Interviewer: What surface of the target does the binder cover?

Designer: A mostly helical patch on a putative acyl carrier protein homolog from Mycoplasmatota, where exposed leucines lie among charged and polar residues. Every structure and outcome here is computed, and none is confirmed by experiment.

Interviewer: The binder is a nanobody, and both chains are numbered sequentially.

The target is: MNVRDVILKELRKFSNKEISDDSNIKDLNIDSLDLLQLVVTLEKNMQISISDEELLSIKTVKDIINIINKKKN

The starting binder is: QVQLQESGGGLVQPGGSLRLSCIASGRNFRVRFMGWFRQVPGKERTFVSGIIWIDDSLYYVNSVKGRFTISRDRAKNTVYLQMNSLKPEDTAVYYCAALVAGSTGLYWGQGTQVTVSS

Predicted structure:
């Protein structure tokens, strides 16, 4: 399973809207608590740590993908 | 390691008020979330209110909206719960909970009893 597919799968748990890499997280009806829950799940499943600065920087789905990809290197 | 210490519980008449406080202490930790849960004997702990630490987003269970106000002192890693217009149904042990960076689970305080009775 690639990183993008895992992230999209987790996002589907919080939103029934059409999701693309350019989708703004707020436009998906994903609030700050939902995003924190997503991040904690991704940290656990992928054995990574996301900083507070990275968490605050998330605006789009692509932002999440990029952060995770950098951590997986 | 993070430790949570609640205070402010007690006995109050219906319609009264209480203010709960919880301080998080320890070495080299960053709070991501702090909030309050409550538990009635024989039932599971349930969410009451919380704050997302990095952006100050506030959350309340519907039954307390308009009556309870959560706030924080970011510098002291302290969360407060102002509980107004208290009802007998609010009677419970109130637990402080915190999620810190790097943890997958919540840290819990020891609990403080809130009793609303005539």
């Amino acid at each position: 399973m690639n990183v993008r597919d895992v992230i999209l799968k987790e996002l589907r748990k919080f939103s029934n809207k059409e999701i693309s890499d350019d989708s703004n997280i707020k436009d998906l009806n994903i609030d700050s608590l939902d995003l924190l829950q997503l991040v904690v799940t991704l940290e656990k499943n992928m054995q990574i740590s996301i900083s507070d600065e990275e968490l605050l920087s998330i605006k789009t789905v692509k932002d999440i993908i990029n952060i995770i990809n950098k951590k997986k290197n | 390691q993070v430790q949570l210490q609640e205070s402010g519980g007690g006995l109050v008449q219906p319609g009264g008020s209480l203010r709960l406080s919880c301080i998080a202490s320890g070495r080299n930790f960053r709070v991501r979330f702090m909030g309050w849960f409550r538990q009635v004997p024989g039932k599971e702990r349930t969410f009451v209110s919380g704050i997302i630490w990095i952006d100050d987003s506030l959350y309340y269970v519907n039954s307390v909206k308009g009556r309870f106000t959560i706030s924080r002192d970011r510098a002291k890693n302290t969360v407060y719960l102002q509980m107004n217009s208290l009802k007998p149904e609010d009677t419970a042990v109130y637990y402080c909970a915190a999620l810190v960076a790097g943890s997958t689970g919540l840290y819990w305080g020891q609990g403080t009893q809130v009793t609303v009775s005539s």

The first round changes the binder's I to V at position 54, in CDR2, and S to M at position 103, in CDR3. What do the old residues touch?

Designer: I54 rests on target D52, L55 and L56, while S103 grazes target V40. Predicted affinity is lower with the pair. Valine no longer reaches L55, methionine adds little, and binder D55 and S57 lose their hydrogen bonds to target S32, which may explain the drop. The starting design remains the parent.

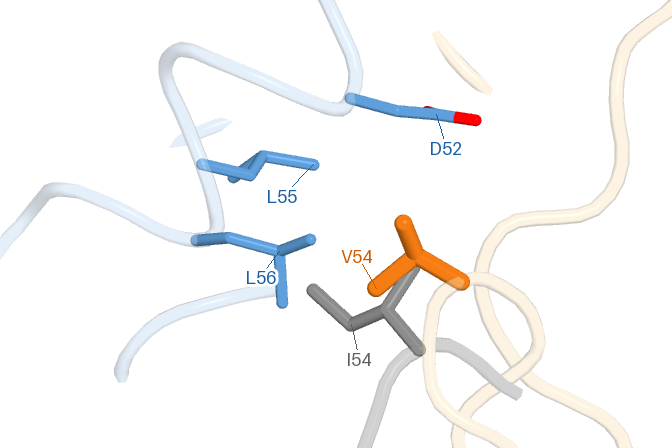
I to V at position 54 beside target D52, L55 and L56, with the old side chain gray, the new one orange and target residues blue. Dashes in these pictures mark polar contacts in a single prediction; only those that persist from model to model count as bonds in the text.

Interviewer: What about R to K at position 32, in CDR1, with T to P at position 104?

Designer: Binder R32 lies on target L36, forms salt bridges with E43 and D52, and hydrogen-bonds to the I50 backbone. Binder T104 touches target K44. Computed binding goes down sharply, and no reliable bound arrangement emerges. Lysine may be unable to serve so many partners, or proline may distort CDR3.

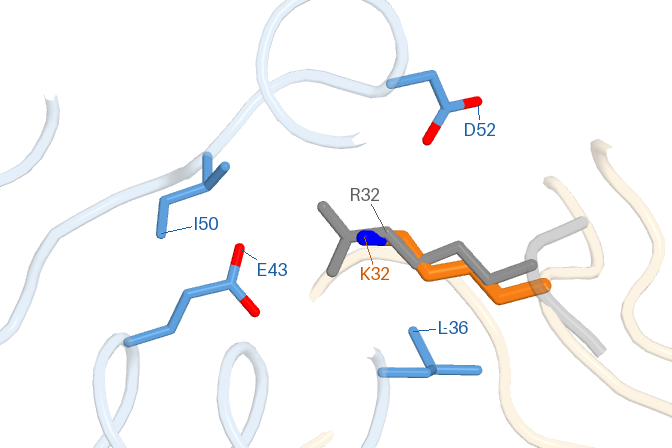
R to K at position 32, with target L36, E43, I50 and D52.

Interviewer: And T to Y at position 104 alone?

Designer: Threonine touches only target K44. This edit is predicted to be helpful, and it enters the parent. Tyrosine covers both E43 and K44, probably laying its broad ring against the carbon portions of their side chains.

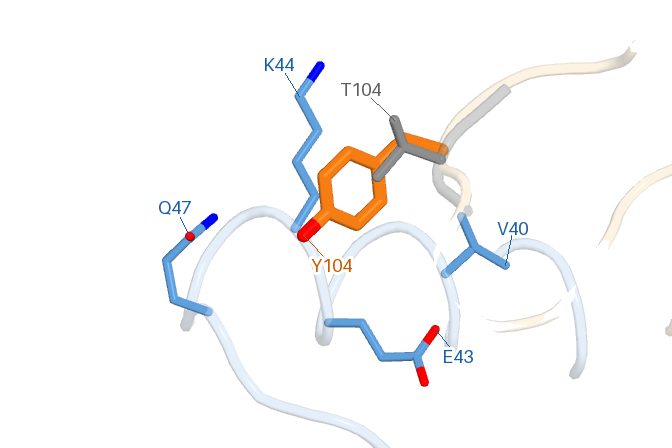
T to Y at position 104, with target V40, E43, K44 and Q47.

Interviewer: Next come I to V at position 54, A to R at position 101 and L to F at position 106.

Designer: I54 touches target D52, L55 and L56, while A101 and L106 have no stable contacts. Predicted affinity is lower, so the parent stays. R101 reaches target S51 and framework residue F47 meets target L33, but F106 finds no partner. Valine gives up L55, and binder S57 and Y59 each lose a hydrogen bond. Those losses may outweigh the gains.

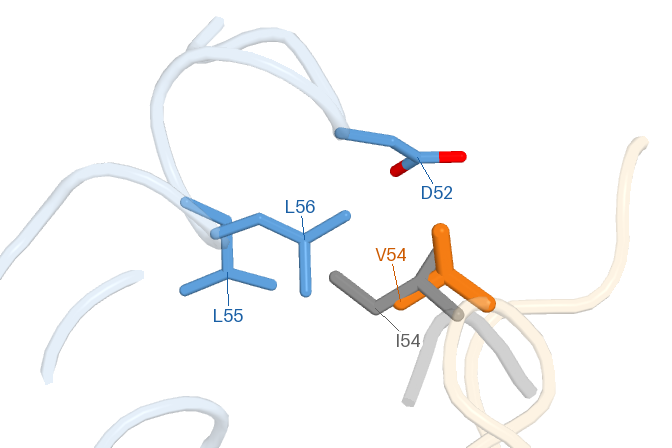
I to V at position 54, with target D52, L55 and L56.

Interviewer: How about S to E at position 57 and Y to V at position 59?

Designer: Binder S57 hydrogen-bonds to target S32. Y59 lies against target D31 and L33 and bonds to the backbone of S32 and L33. Together the edits are predicted to be harmful. Glutamate keeps the S32 bond, but valine only brushes D31, and binder D55 loses its bond to S32. Despite new contacts elsewhere, acid added near target D31 could also be a cost.

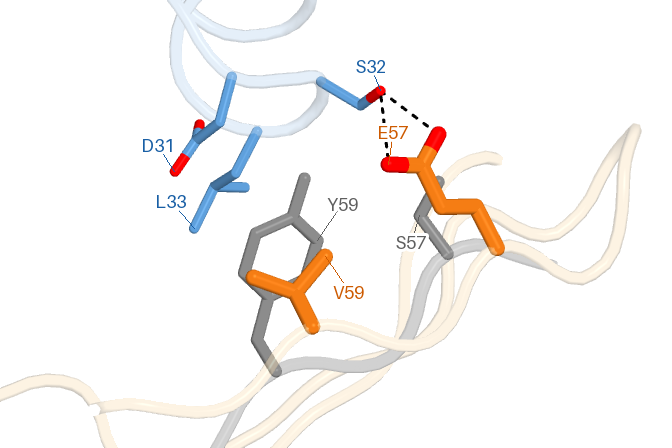
Y to V at position 59 and S to E at position 57, with target D31, S32 and L33.

Interviewer: What does I to Q at position 52 do?

Designer: The binder's isoleucine sits against target S32 and L33. Replacing it makes computed binding go down steeply. Glutamine leaves both and touches L36 instead. A polar amide is probably a poor cover for this leucine-rich patch.

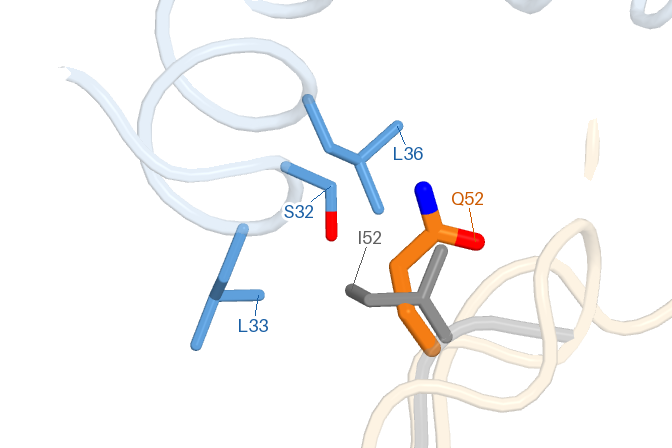
I to Q at position 52, with target S32, L33 and L36.

Interviewer: Then L to H at position 99 and Y to R at position 104?

Designer: Binder L99 touches target L36, and Y104 covers E43 and K44. Predicted affinity is lower for this pair. Histidine shifts to V40, and arginine only skims V40 and K44. Both positions give up their earlier packing, so either could be responsible.

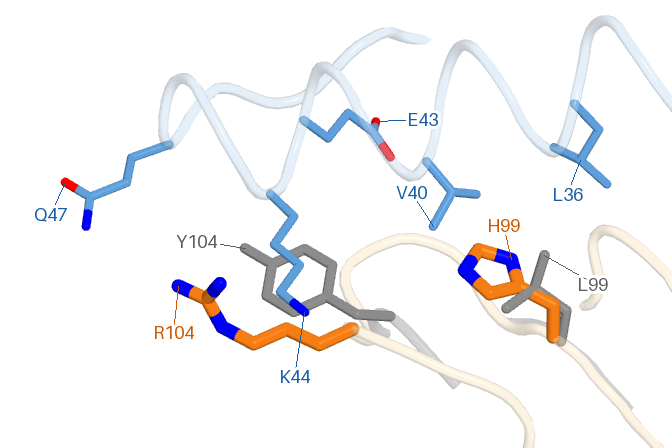
Y to R at position 104 and L to H at position 99, with target L36, V40, E43, K44 and Q47.

Interviewer: Now I to V at position 54, Y to I at position 59 and G to D at position 105.

Designer: I54 touches target D52, L55 and L56. Y59 packs and hydrogen-bonds along target D31 to L33, and G105 has no lasting contact. Computed binding goes up, and all three edits join the parent. Binder F47 gains target L33, yet V54 loses L55, I59 makes only faint contact and D105 finds no partner. The contacts don't explain the gain.

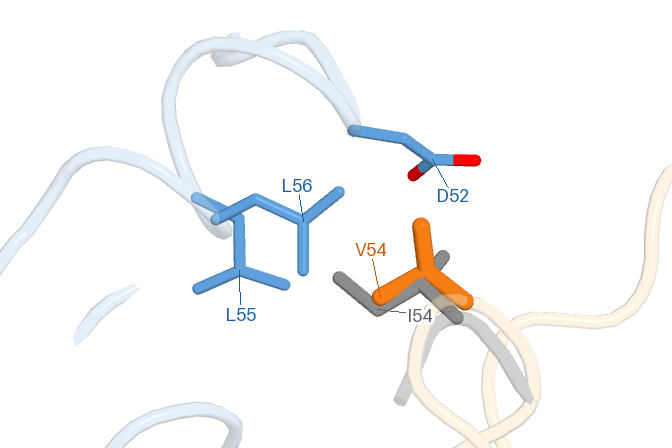
I to V at position 54, with target D52, L55 and L56.

Interviewer: What about I to T at position 52 with L to V at position 99?

Designer: Binder I52 touches target S32 and L33, and L99 touches L36. The pair is predicted to be very harmful. Valine still reaches L36, but threonine loses L33, as glutamine does. That suggests position 52 needs a nonpolar side chain, though the shorter valine may contribute.

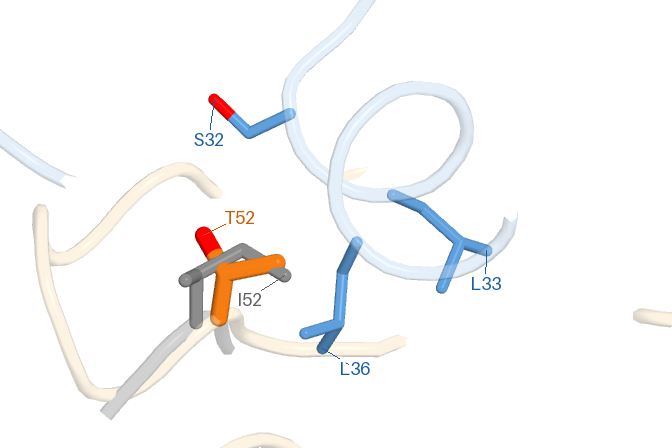
I to T at position 52, with target S32, L33 and L36.

Interviewer: And F to L at position 33 with Y to R at position 104?

Designer: Binder F33 rests on target L33, while Y104 spans V40, E43 and K44. Predicted affinity is much lower. The new leucine hardly reaches the target, and binder F47 also loses target L33. Arginine puts a positive charge beside K44. Thinner packing and repulsion are both plausible causes.

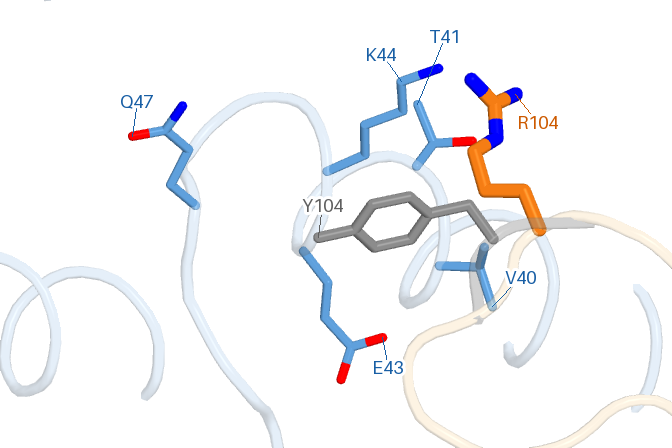
Y to R at position 104, with target V40, E43 and K44.

Interviewer: This round has F to E at position 33, V to F at position 54 and L to R at position 99.

Designer: The old residues touch target L33, the D52 and L56 pair, and L36, respectively. Computed binding goes down a long way. F54 touches more of the target, but E33 only grazes it, R99 has no stable contact, and binder R30 loses its salt bridge to target D52. Charges probably suit the target's leucines badly, so the phenylalanine cannot be judged separately.

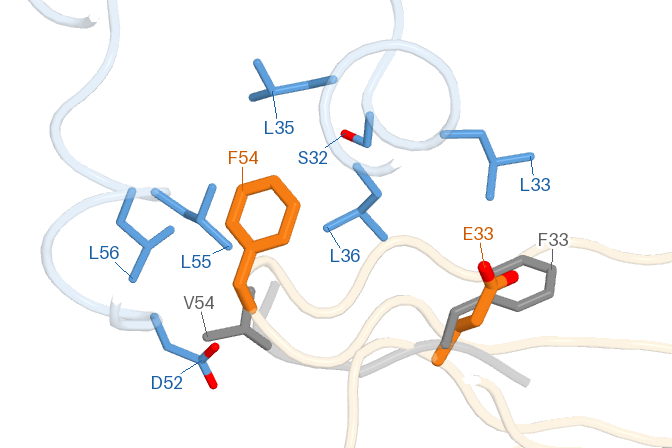
V to F at position 54 and F to E at position 33, with target L33, L36, D52, L55 and L56.

Interviewer: What happens with F to V at position 33 and S to V at position 103?

Designer: Binder F33 lies on target L33, and S103 brushes V40. These edits are predicted to be strongly harmful. V103 has no steady partner, V33 just skims L36, and binder F47 loses target L33. That loss accompanies every replacement of F33, suggesting the two rings work together, although F33 is never edited alone.

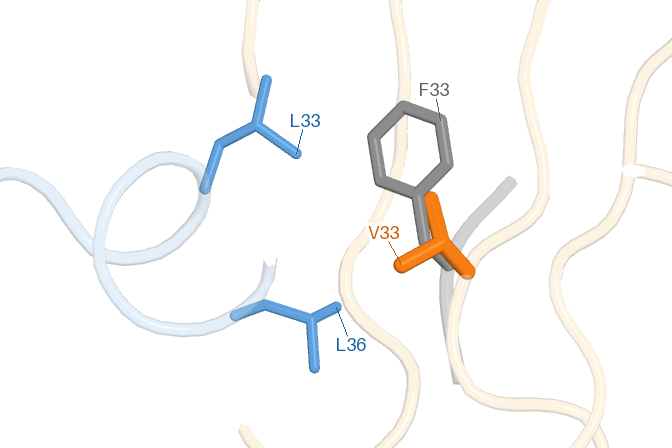
F to V at position 33, with target L33 and L36.

Interviewer: And V to S at position 54?

Designer: Valine touches target D52 and L56. Predicted affinity is lower with serine, so valine stays. The contact partners are unchanged, but a small polar group probably buries less of L56.

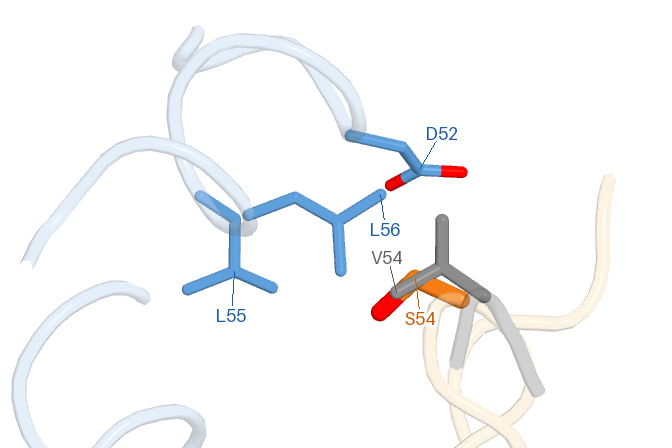
V to S at position 54, with target D52, L55 and L56.

Interviewer: Next are D to S at position 55 and A to R at position 101.

Designer: Binder D55 lies against target L56, and A101 has no stable contact. The combination is predicted to be helpful and becomes the parent. Serine only brushes L56, while arginine hydrogen-bonds to target S49. Removing an acid and adding a base may both suit the area around target D52. R101 also appears in an earlier rejected set, so it is no guarantee.

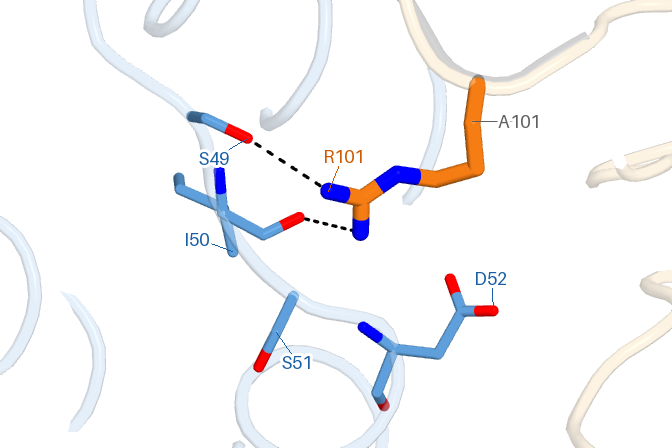
A to R at position 101, with target S49, I50, S51 and D52.

Interviewer: How about I to V at position 59 with L to F at position 106?

Designer: Binder I59 touches target L33, and L106 has no regular partner. Computed binding goes up, and both are carried forward. Valine settles against target D31, and phenylalanine reaches Q37, possibly widening the interface. Each also occurs in a rejected combination, so context seems to matter.

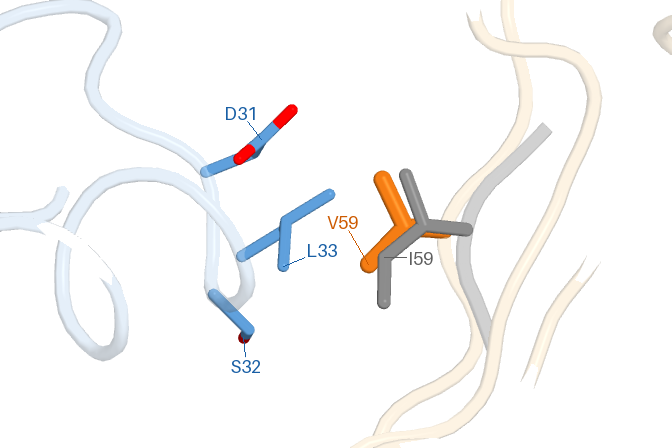
I to V at position 59, with target D31, S32 and L33.

Interviewer: Then V to A at position 54 and V to Y at position 59?

Designer: V54 touches target D52 and L56, and V59 touches D31. Predicted affinity is far lower. Alanine keeps its partners and tyrosine hydrogen-bonds to target S32, but binder R101 loses the I50 backbone bond and D52 salt bridge it makes in the parent. The edits may shift how the binder sits.

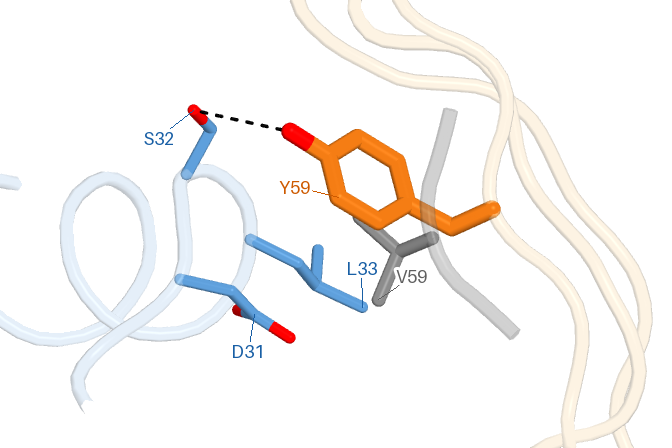
V to Y at position 59, with target D31, S32 and L33.

Interviewer: What about S to M at position 55, Y to V at position 104 and F to Y at position 106?

Designer: Binder S55 grazes target L56, Y104 covers V40, E43 and K44, and F106 touches Q37. Computed binding goes down. Methionine reaches target L35 and L55, and Y106 hydrogen-bonds to Q37. However, V104 misses E43, binder V59 leaves D31, and R101 again loses I50 and D52, which probably costs more than is gained.

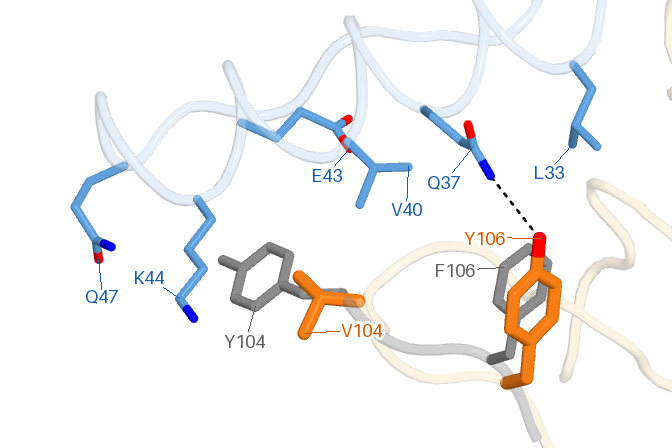
Y to V at position 104 and F to Y at position 106, with target Q37, V40, E43 and K44.

Interviewer: Which design is best overall?

Designer: The parent from round fifteen, carrying V54, S55, V59, R101, Y104, D105 and F106. Its interface is modelled with confidence, and its predicted affinity is much higher than at the start.

Its sequence is: QVQLQESGGGLVQPGGSLRLSCIASGRNFRVRFMGWFRQVPGKERTFVSGIIWVSDSLVYVNSVKGRFTISRDRAKNTVYLQMNSLKPEDTAVYYCAALVRGSYDFYWGQGTQVTVSS

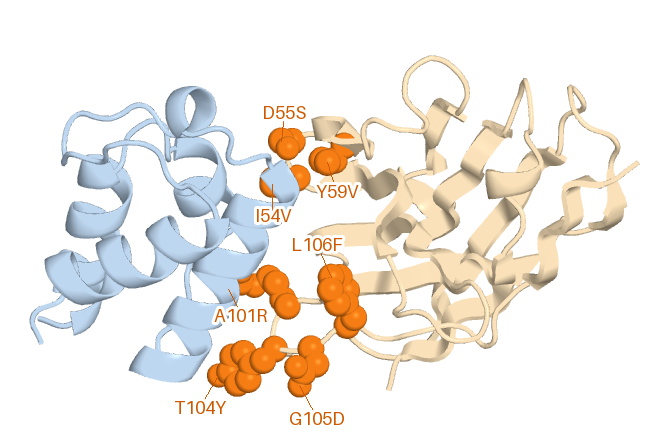
The whole complex, with the target pale blue, the binder pale orange and side chains that differ from the start as orange spheres.

Interviewer: So what does this target want from a binder?

Designer: The predictions favor nonpolar cover for target L33 and L36, supplied by binder F33, F47, I52 and L99. Beside that, they favor arginines at binder positions 32 and 101, both reaching target D52 and the I50 backbone, with R32 also pairing with E43. Tyrosine at position 104, across target V40, E43 and K44, is the one gain isolated by a single edit. Valine at position 54 is preferred to serine against target L56. Binder V59 and F106, against target D31 and Q37, have support only in combination.

The predictions argue against polar or charged residues facing the leucines, a smaller side chain at position 33, positive charge beside target K44, and new contacts that come at the expense of the arginines' bonds.